The target was a TIGR03086 family protein from Microlunatus. Its binding site spanned helices, loops and short stretches of strand, and mixed nonpolar side chains with charged ones.

Target sequence: MSSSHPDAVGGVCDAVAAVLLDPPPQALDSPTPCSGFDLRALVEHFVGTSGALARLGLDRPLDPDDPWGGGAGSAEGDWAALLRGNLADLARGWGRPEAWSGEAQVGGSRLPRAMLGEMALVEVAAHGWDVARALGRTLELPPPAAERVEQAVAATAVLGRQMGAYGPEMEVPADAPALDRALAQAGRDPRWSPAG

Starting antibody Fv: VH: EVQLVESGGGLVQPGGSLRLSCAASGFFFLFSIHHWVRQSPGKGLEWVARIDPLFLVMRYADSVKGRFTISADTSKNTAYLQMNSLRAEDTAIYYCSRLPTFALDERYYWGQGTLVTVSS VL: DIQMTQSPILLSASVGDRVTITCRASQDIGYGVAWYQQRTNGSPRLLIYSARHRASGVPSRFSGSRSGTDFTLTISSLQPEDIADYYCQQSFRKPGTFGAGTKVEIK

This is the structural model for those sequences.
């Protein structure tokens, strides 16, 4: 059977961190599967969201002036190290079972922690995959982690499409890997490549 | 089917005030960044203000700082732009737009616009 | 502020013509340019993001390119439905700033 939430979170974060080793500097101008973002813009978005979601998992306050933390310039530094650090923090925070219970105060709203955790899994897996593809690399998830990501996408898919956050579901072969099924359900083309 | 409907535009004298509203349909108000963008004959499209209602973060263009205030009422799924000390150069069609916060793609949704005329 | 200088202001062309609109950024912004189409009485519609990539549902006759701080929107074969205003927007630093626009008309 699949691993628990804490084990799967670590597996996803570790796999994404591995994709980020020694990125070539010229890659930042590459296209990504994320419509509206080249890799530079995606990195600055992902540094911000991974940092914020890590803080929520660790029950730490967000920066009131820049809660997403991914302002201009993060791609000009050691962005891979920033992302790896955020992923380690995210795995540590959401790896705690109590991080998934109850509600968190987020700005002016109280939100279920379980919902935030599902969003964190989707954010890390989807943008980790986007970065991997932009770098010409492959995101390899352990099977329990891939299954957990598929579950997280399924749990958020109706809301994500209603919000306009996910694209229309795409078809994949019945025997497609779990990560490909998850990506297709979120509106990503698992066959996307930078060459077009 | 997300729809954005602006209202509150009109004719006002210099130094006056108007409050624009942007009503959004649906449950998703909290998970979007809401923007005001204006369009004037000489300048084209100009970003004015944004609010992240989830984190209560607001930002403004330099041309409107201190005069305009963006706000949100989550119980009404509505963003507002309070415009004070209006000037002739604020004459424009004001659009609201939104960008989902956790979008896997960057997609803007736009309303139809509301006209603000600042004239003696 | 990053200025986006867009030209021409007005462009008249025949159906089937190749149309080119340019936008120059006041500083290096990488590929951080979006192109929007706005038809009369319509709202802006995203055509091109990251200088080069077509948004979903945008016809293949639309393309974008970059040379340094110069950015180009090209319509390879102008169609009657392409009558609109076109705007570039820098997407490098929030808030994004727009060019002054180009009105495209058929002649």
């Amino acid at each position: 059977m699949s691993s628990s939430h804490p084990d799967a979170v670590g597996g996803v974060c570790d796999a994404v961190a591995a994709v980020l080793l020694d990125p070539p500097p010229q890659a930042l101008d590459s296209p990504t599967p994320c419509s509206g973002f080249d890799l530079r813009a995606l990195v600055e978005h992902f540094v911000g969201t991974s940092g914020a979601l890590a803080r929520l998992g660790l029950d730490r306050p967000l920066d009131p002036d820049d809660p997403w933390g991914g302002g201009a310039g993060s791609a000009e530094g050691d962005w891979a190290a920033l992302l790896r650090g955020n992923l380690a923090d995210l795995a540590r925070g959401w790896g705690r079972p109590e991080a998934w219970s109850g509600e968190a105060q987020v700005g002016g709203s109280r939100l279920p922690r379980a919902m935030l955790g599902e969003m964190a899994l989707v954010e890390v897996a989807a943008h980790g995959w986007d970065v991997a593809r932009a770098l010409g690399r492959t995101l390899e998830l352990p099977p329990p982690a891939a299954e957990r990501v598929e579950q997280a996408v399924a749990a958020t898919a109706v809301l994500g499409r209603q919000m306009g956050a996910y694209g229309p579901e795409m078809e994949v072969p019945a025997d497609a890997p779990a990560l490909d099924r998850a990506l297709a359900q979120a509106g990503r083309d698992p066959r996307w490549s930078p060459a077009g | 089917e997300v729809q954005l409907v602006e209202s509150g535009g009109g004719l006002v004298q210099p130094g006056g005030s108007l409050r624009l509203s942007c009503a959004a349909s649906g449950f998703f108000f909290l998970f979007s960044i809401h923007h005001w963008v204006r369009q004037s004959p000489g300048k084209g499209l100009e970003w004015v203000a944004r609010i992240d209602p989830l984190f209560l973060v607001m930002r403004y263009a330099d041309s409107v700082k201190g005069r305009f205030t963006i706000s949100a009422d989550t119980s009404k799924n509505t963003a507002y732009l309070q415009m004070n000390s209006l000037r002739a150069e604020d004459t424009a069609i004001y659009y609201c737009s939104r960008l989902p916060t956790f979008a896997l793609d960057e997609r803007y949704y736009w309303g139809q616009g509301t006209l603000v005329t600042v004239s003696s | 502020d990053i200025q986006m200088t867009q030209s021409p202001i007005l462009l008249s062309a025949s159906v089937g013509d190749r149309v080119t609109i340019t936008c120059r950024a006041s500083q290096d912004i990488g590929y951080g340019v979006a192109w929007y189409q706005q038809r009369t009485n319509g709202s802006p519609r995203l055509l091109i993001y990251s200088a080069r990539h077509r948004a979903s549902g945008v016809p293949s006759r639309f393309s974008g390119s970059r040379s340094g701080t110069d950015f180009t929107l090209t319509i390879s074969s102008l169609q009657p439905e392409d009558i609109a205003d076109y705007y570039c927007q820098q997407s490098f630093r929030k808030p994004g700033t727009f060019g002054a626009g180009t009105k495209v008309e058929i002649k």

Residues are numbered sequentially along each chain, not by an antibody convention. Each round made two replacements in the template, the best design up to that point. All structures and effects described here are model predictions, and none has been tested by experiment.

## Round 1

Heavy-chain Pro100Val/Asp105Met was computed to be neutral, and the starting design remained the template. Pro100 had packed against target Met163, Gly164 and Ala165, while Asp105 had hydrogen-bonded to target Ser35 and formed a salt bridge with Arg188. Both new residues only grazed the target, but the pose shifted, and gains elsewhere may have compensated.

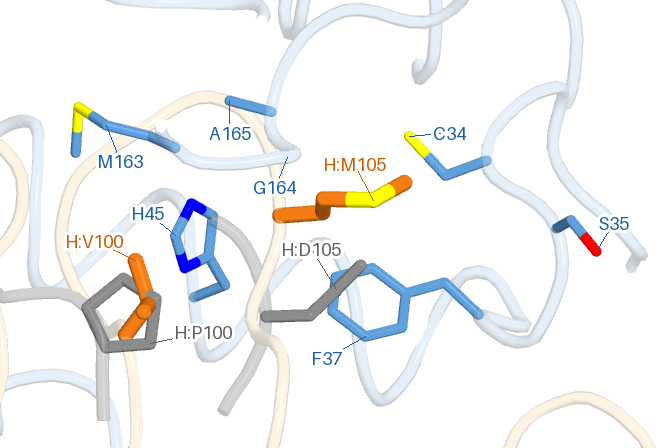
Heavy-chain Pro100Val/Asp105Met near target Ser35, Met163 and Ala165 (blue), with old side chains (gray) overlaid on the pose of the new ones (orange). Here and below, any dashes link polar atoms that lie close in one sampled model; the text follows the consensus of the predictions, so the two can differ.

## Round 2

Heavy-chain Phe55Leu with light-chain Tyr49Arg was computed to be unfavorable and was dropped. Leu55 kept contact with target Leu62, Pro67 and Trp68 but no longer reached Val106. Arg49 gained a hydrogen bond to target Ser35 and lost the packing against Gly36. Removing either aromatic ring could have been responsible.

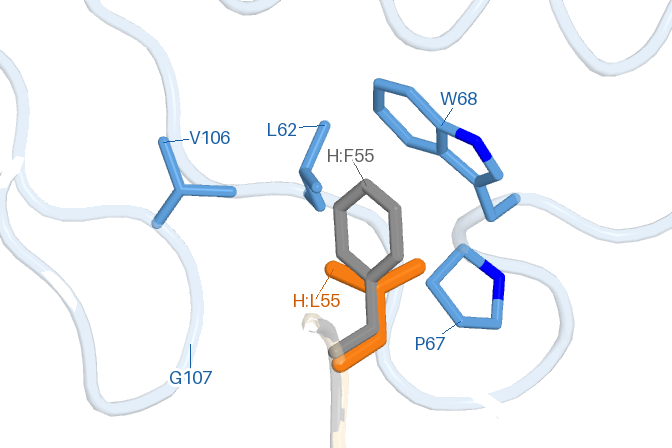
Heavy-chain Phe55Leu beside target Leu62, Pro67, Trp68 and Val106.

## Round 3

The computed effect of heavy-chain Glu106Trp with light-chain Tyr31His was negligible, leaving the template unchanged. Trp106 lay against target Cys34, Phe37, Leu42, His45 and His127 but lacked the glutamate's backbone hydrogen bond to Ser35. His31 retained little of the tyrosine's contact with target Asp29. These losses may have offset the broader packing.

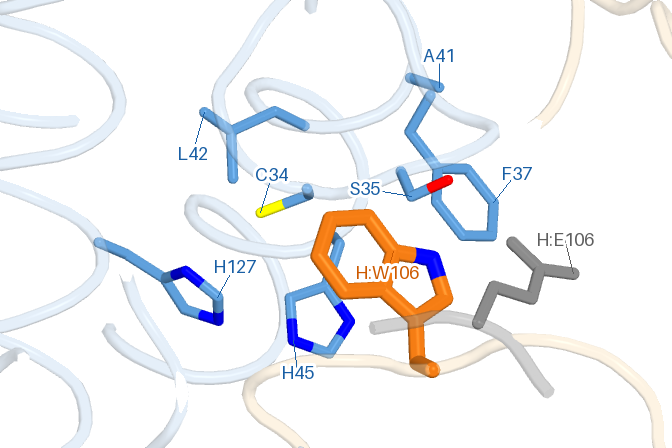
Heavy-chain Glu106Trp among target Cys34, Phe37, Leu42, His45 and His127.

## Round 4

Heavy-chain Arg107Met/Tyr109Pro was computed to be unfavorable and was set aside. The original residues had only brushed the target around Gly164, and neither replacement made steady contact. Such small direct losses explain little, although proline may have disturbed the base of CDR-H3.

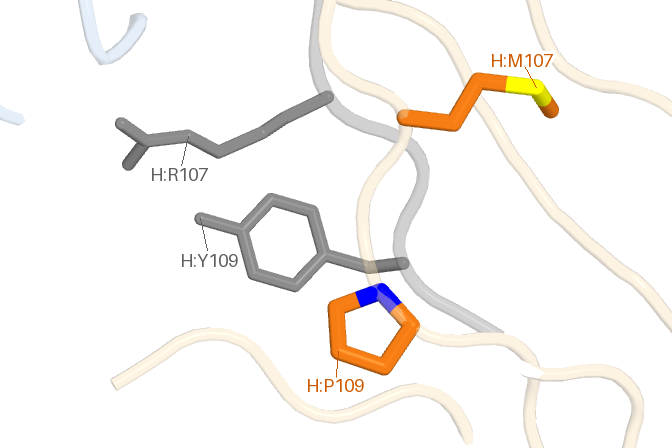
Heavy-chain Arg107Met/Tyr109Pro, with the old binder overlaid on the new pose and no target residue close enough to draw.

## Round 5

For heavy-chain Phe55Tyr/Arg98His, the computed result was unfavorable, so the template stood. Tyr55 exchanged contact with target Trp68 for Pro64 and Gly107. The shorter His98 lost the hydrogen bond that arginine had made to the backbone of target Met163. Either loss might have mattered.

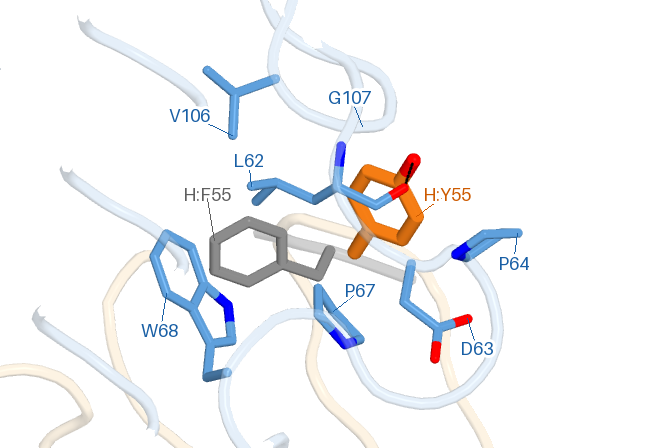
Heavy-chain Phe55Tyr near target Pro64, Pro67, Trp68 and Gly107.

## Round 6

Heavy-chain Phe28Leu/Asp105Trp was computed to be strongly unfavorable and was discarded. The variant could not be placed reliably on the target. Phe28 had rested on target Leu159 and Met163, and Asp105 had paired with target Arg188. Since round 1 tolerated losing that salt bridge, the bulk of tryptophan or the smaller side chain at position 28 seemed a likelier cause.

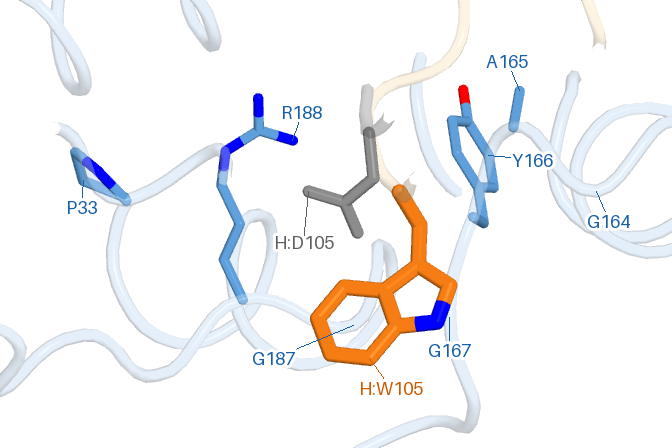
Heavy-chain Asp105Trp with target Ala165, Tyr166 and Arg188.

## Round 7

Combining heavy-chain Leu54His with light-chain Arg52His was computed to make no appreciable difference, and neither was kept. His54 traded packing against target Val106 for hydrogen bonds to Gly108 and Ser109. His52 lost the arginine's hydrogen bond to the backbone of target Asp29, so gains and losses may have balanced.

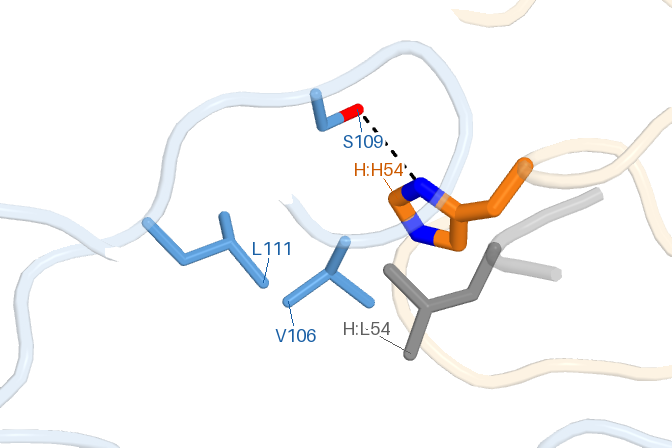
Heavy-chain Leu54His beside target Val106, Ser109 and Leu111.

## Round 8

Heavy-chain Thr101Asp with light-chain Ser50Gly was computed to be highly unfavorable and was rejected. Thr101 had contacted target Trp68, and Ser50 had hydrogen-bonded to the backbone of target Asp38. No dependable pose emerged, so explanations remained tentative: glycine removed a hydroxyl group, while aspartate may have brought negative charge too near target Asp65 and Asp66.

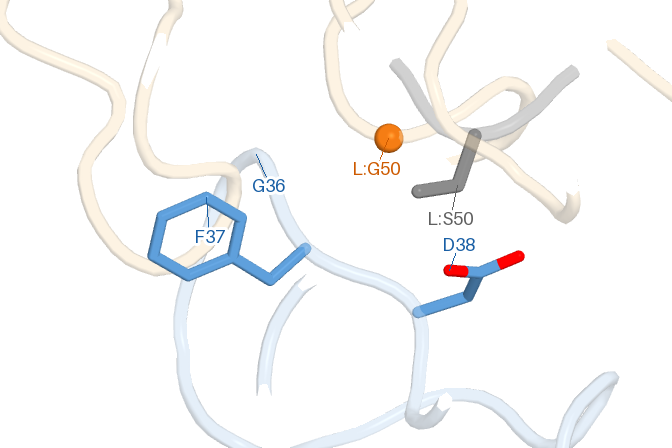
Light-chain Ser50Gly, overlaid on the template's pose, near target Gly36, Phe37 and Asp38.

## Round 9

Heavy-chain Phe55Arg/Leu104Gly had a strongly unfavorable computed effect, and the template was retained. Phe55 had occupied a nonpolar patch around target Pro67 and Trp68, and Leu104 had packed against target Ala126 and Tyr166. The new pose was too uncertain to interpret, but adding a charge at one site and removing a side chain at the other plausibly cost hydrophobic packing.

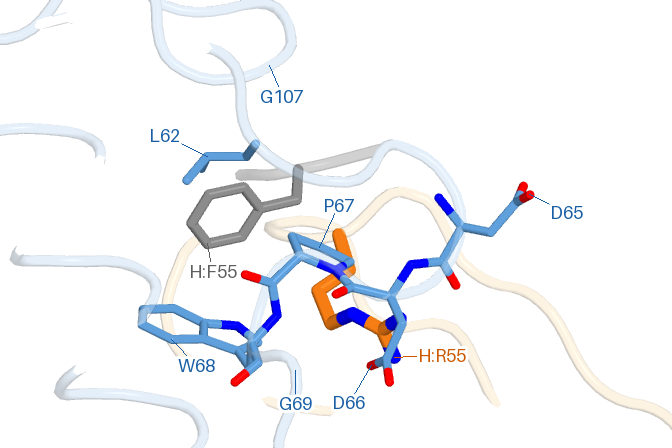
Heavy-chain Phe55Arg, overlaid on the template's pose, near target Leu62, Pro67 and Trp68.

## Round 10

Heavy-chain Ala103Phe with light-chain His53Leu was computed to be favorable, and this variant became the template. Where alanine had touched only target Ala165, Phe103 also reached Met119, Val122 and Tyr166, a surface suited to an aromatic ring. Leu53 kept target Pro31 and added Asp38. Heavy-chain Leu104 meanwhile lost its hydrogen bonds to target Ala165 and Arg188 and met His45. Added packing probably helped, although the two contributions could not be separated.

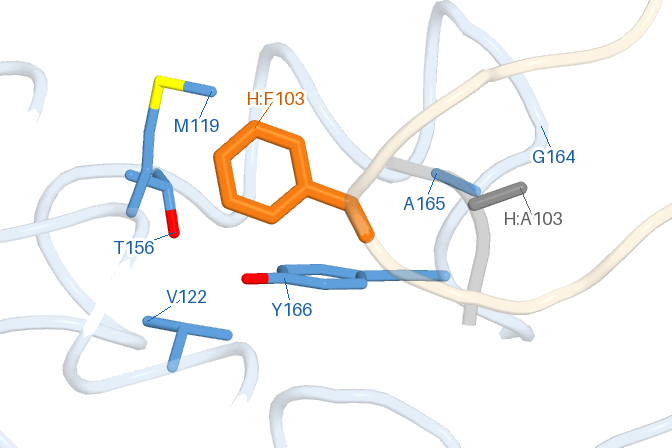
Heavy-chain Ala103Phe among target Met119, Val122, Ala165 and Tyr166.

## Round 11

On the new template, heavy-chain Phe55Met/Phe102Ile was computed to be unfavorable and was not adopted. Met55 gave up target Leu62 and Trp68 while gaining Pro64. Ile102 still touched target Thr49, Leu53, Trp68 and Met119 but lost Glu123, suggesting that it filled this pocket less fully than phenylalanine.

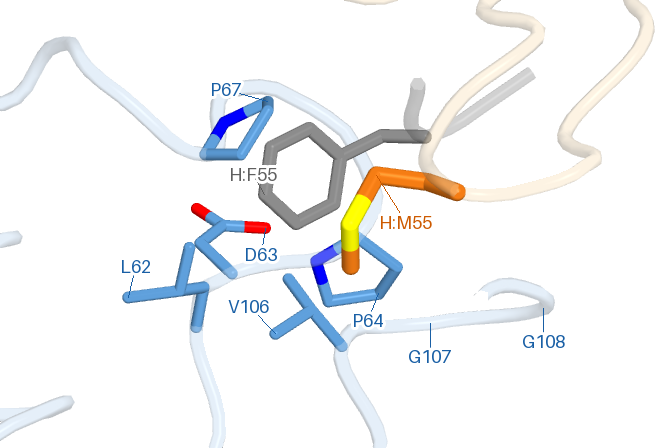
Heavy-chain Phe55Met near target Leu62, Pro64, Pro67 and Val106.

## Round 12

Heavy-chain Ile33Tyr/Thr101Lys was computed to be unfavorable, so the template stayed. Position 33 made no steady target contact before or after, and Lys101 lay against target Trp68 as threonine had. These contacts did not explain the result, though losses elsewhere included the packing of heavy-chain Phe103 against target Met119.

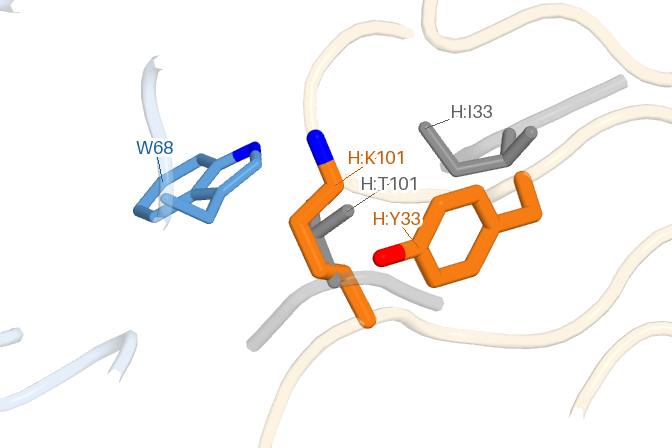
Heavy-chain Ile33Tyr/Thr101Lys with target Trp68.

## Round 13

With heavy-chain Thr101Lys/Phe102Ile, the computed outcome was unfavorable, and the pair was dropped. Lys101 stayed against target Trp68, while Ile102 held only target Trp68 and Met119, losing Thr49, Leu53 and Glu123. As in round 11, reduced packing at position 102 was a plausible cause.

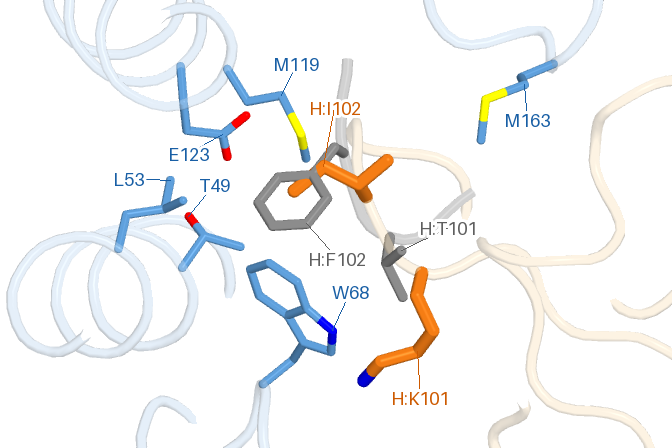
Heavy-chain Thr101Lys/Phe102Ile with target Thr49, Leu53, Trp68, Met119 and Glu123.

## Round 14

Heavy-chain Phe55Met/Thr101Lys was computed to be favorable and was carried into the template. In a shifted pose, Lys101 formed a salt bridge with target Asp66 in place of the threonine's contact with Trp68. Met55 packed against target Pro64, Pro67, Val106 and Gly107, and its backbone hydrogen-bonded to Gly108. Neighboring heavy-chain Leu54 gained hydrogen bonds to target Ser109.

Both replacements had appeared in unfavorable pairs, where neither the Asp66 salt bridge nor that Gly108 bond formed. Their benefit may therefore have depended on the shared shift, or their earlier partners may have masked it.

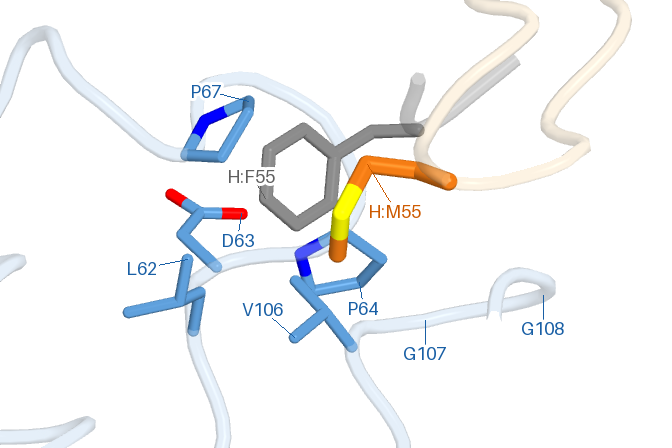
Heavy-chain Phe55Met beside target Pro64, Pro67, Val106, Gly107 and Gly108.

## Round 15

Heavy-chain Leu104Gly with light-chain Arg52Lys was computed to be strongly unfavorable and was discarded. Leu104 had by then nestled among target Cys34, Phe37, Leu42, His45 and His127, whereas glycine offered only a backbone hydrogen bond to His127. Lys52 preserved a salt bridge with target Asp38 but lost contact with Arg40. The pose moved, and hydrogen bonds to target Gly108 and Ser109 disappeared. Losing the leucine seemed the likelier cause, consistent with round 9, although it was never tested alone.

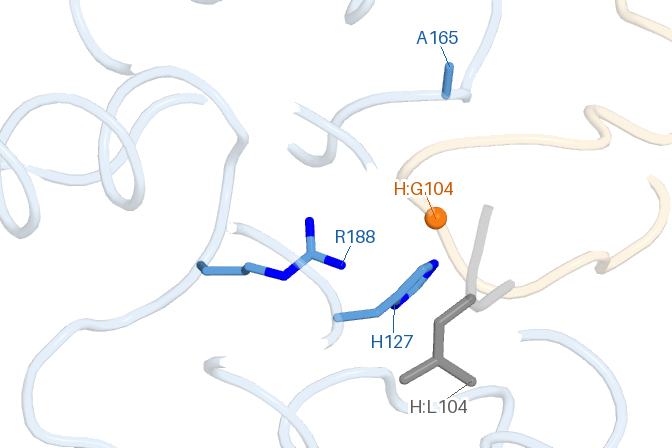
Heavy-chain Leu104Gly near target His127, Ala165 and Arg188, with the old binder overlaid on the new pose.

## Final design and target preferences

The best design came from round 14 and carried heavy-chain Phe55Met/Thr101Lys/Ala103Phe and light-chain His53Leu. It was computed to be far more favorable than the start, and its interface was predicted with confidence.

Final sequence: VH: EVQLVESGGGLVQPGGSLRLSCAASGFFFLFSIHHWVRQSPGKGLEWVARIDPLMLVMRYADSVKGRFTISADTSKNTAYLQMNSLRAEDTAIYYCSRLPKFFLDERYYWGQGTLVTVSS VL: DIQMTQSPILLSASVGDRVTITCRASQDIGYGVAWYQQRTNGSPRLLIYSARLRASGVPSRFSGSRSGTDFTLTISSLQPEDIADYYCQQSFRKPGTFGAGTKVEIK

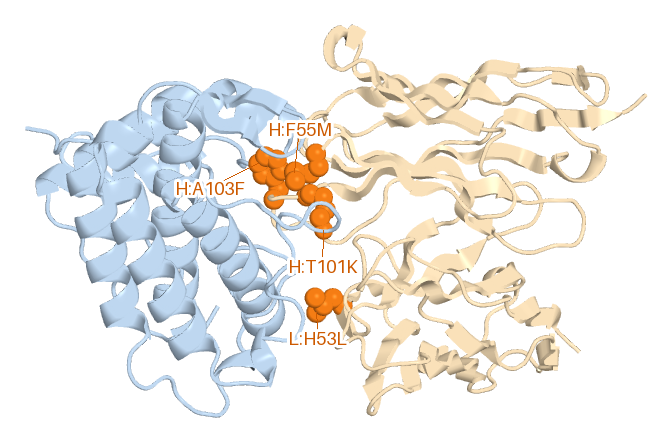
The final complex, with the target pale blue, the binder pale orange and side chains that differ from the start as orange spheres.

The predictions favored a hydrophobic center in the heavy-chain CDR-H3 loop. This meant an aromatic ring at 102 against target Leu53, Trp68 and Met119, and leucine at 104 against target Phe37, Leu42 and His45. Phenylalanine at 103 belonged to a favorable pair, although it finally retained only target Ala165.

Around this center, the preferred heavy chain placed Phe28 on target Leu159 and Met163, and Phe31 on target Trp68 and Met119. It combined a flexible, nonpolar methionine at 55 with lysine at 101, and the backbone at 54 and 55 bonded to target Gly108 and Ser109. Positive side chains met the target's acids: heavy-chain Lys101 at Asp66, heavy-chain Arg50 and Arg59 at Asp65, and light-chain Arg52 and Arg66 at Asp38 and Glu76, respectively.

The predictions weighed most consistently against glycine at heavy-chain 104 and isoleucine at 102. Heavy-chain Leu28, Arg55, Asp101 and Trp105 and light-chain Gly50 also warranted caution, each having appeared in one strongly unfavorable pair. Because replacements always came in twos, these preferences for single positions remained inferences.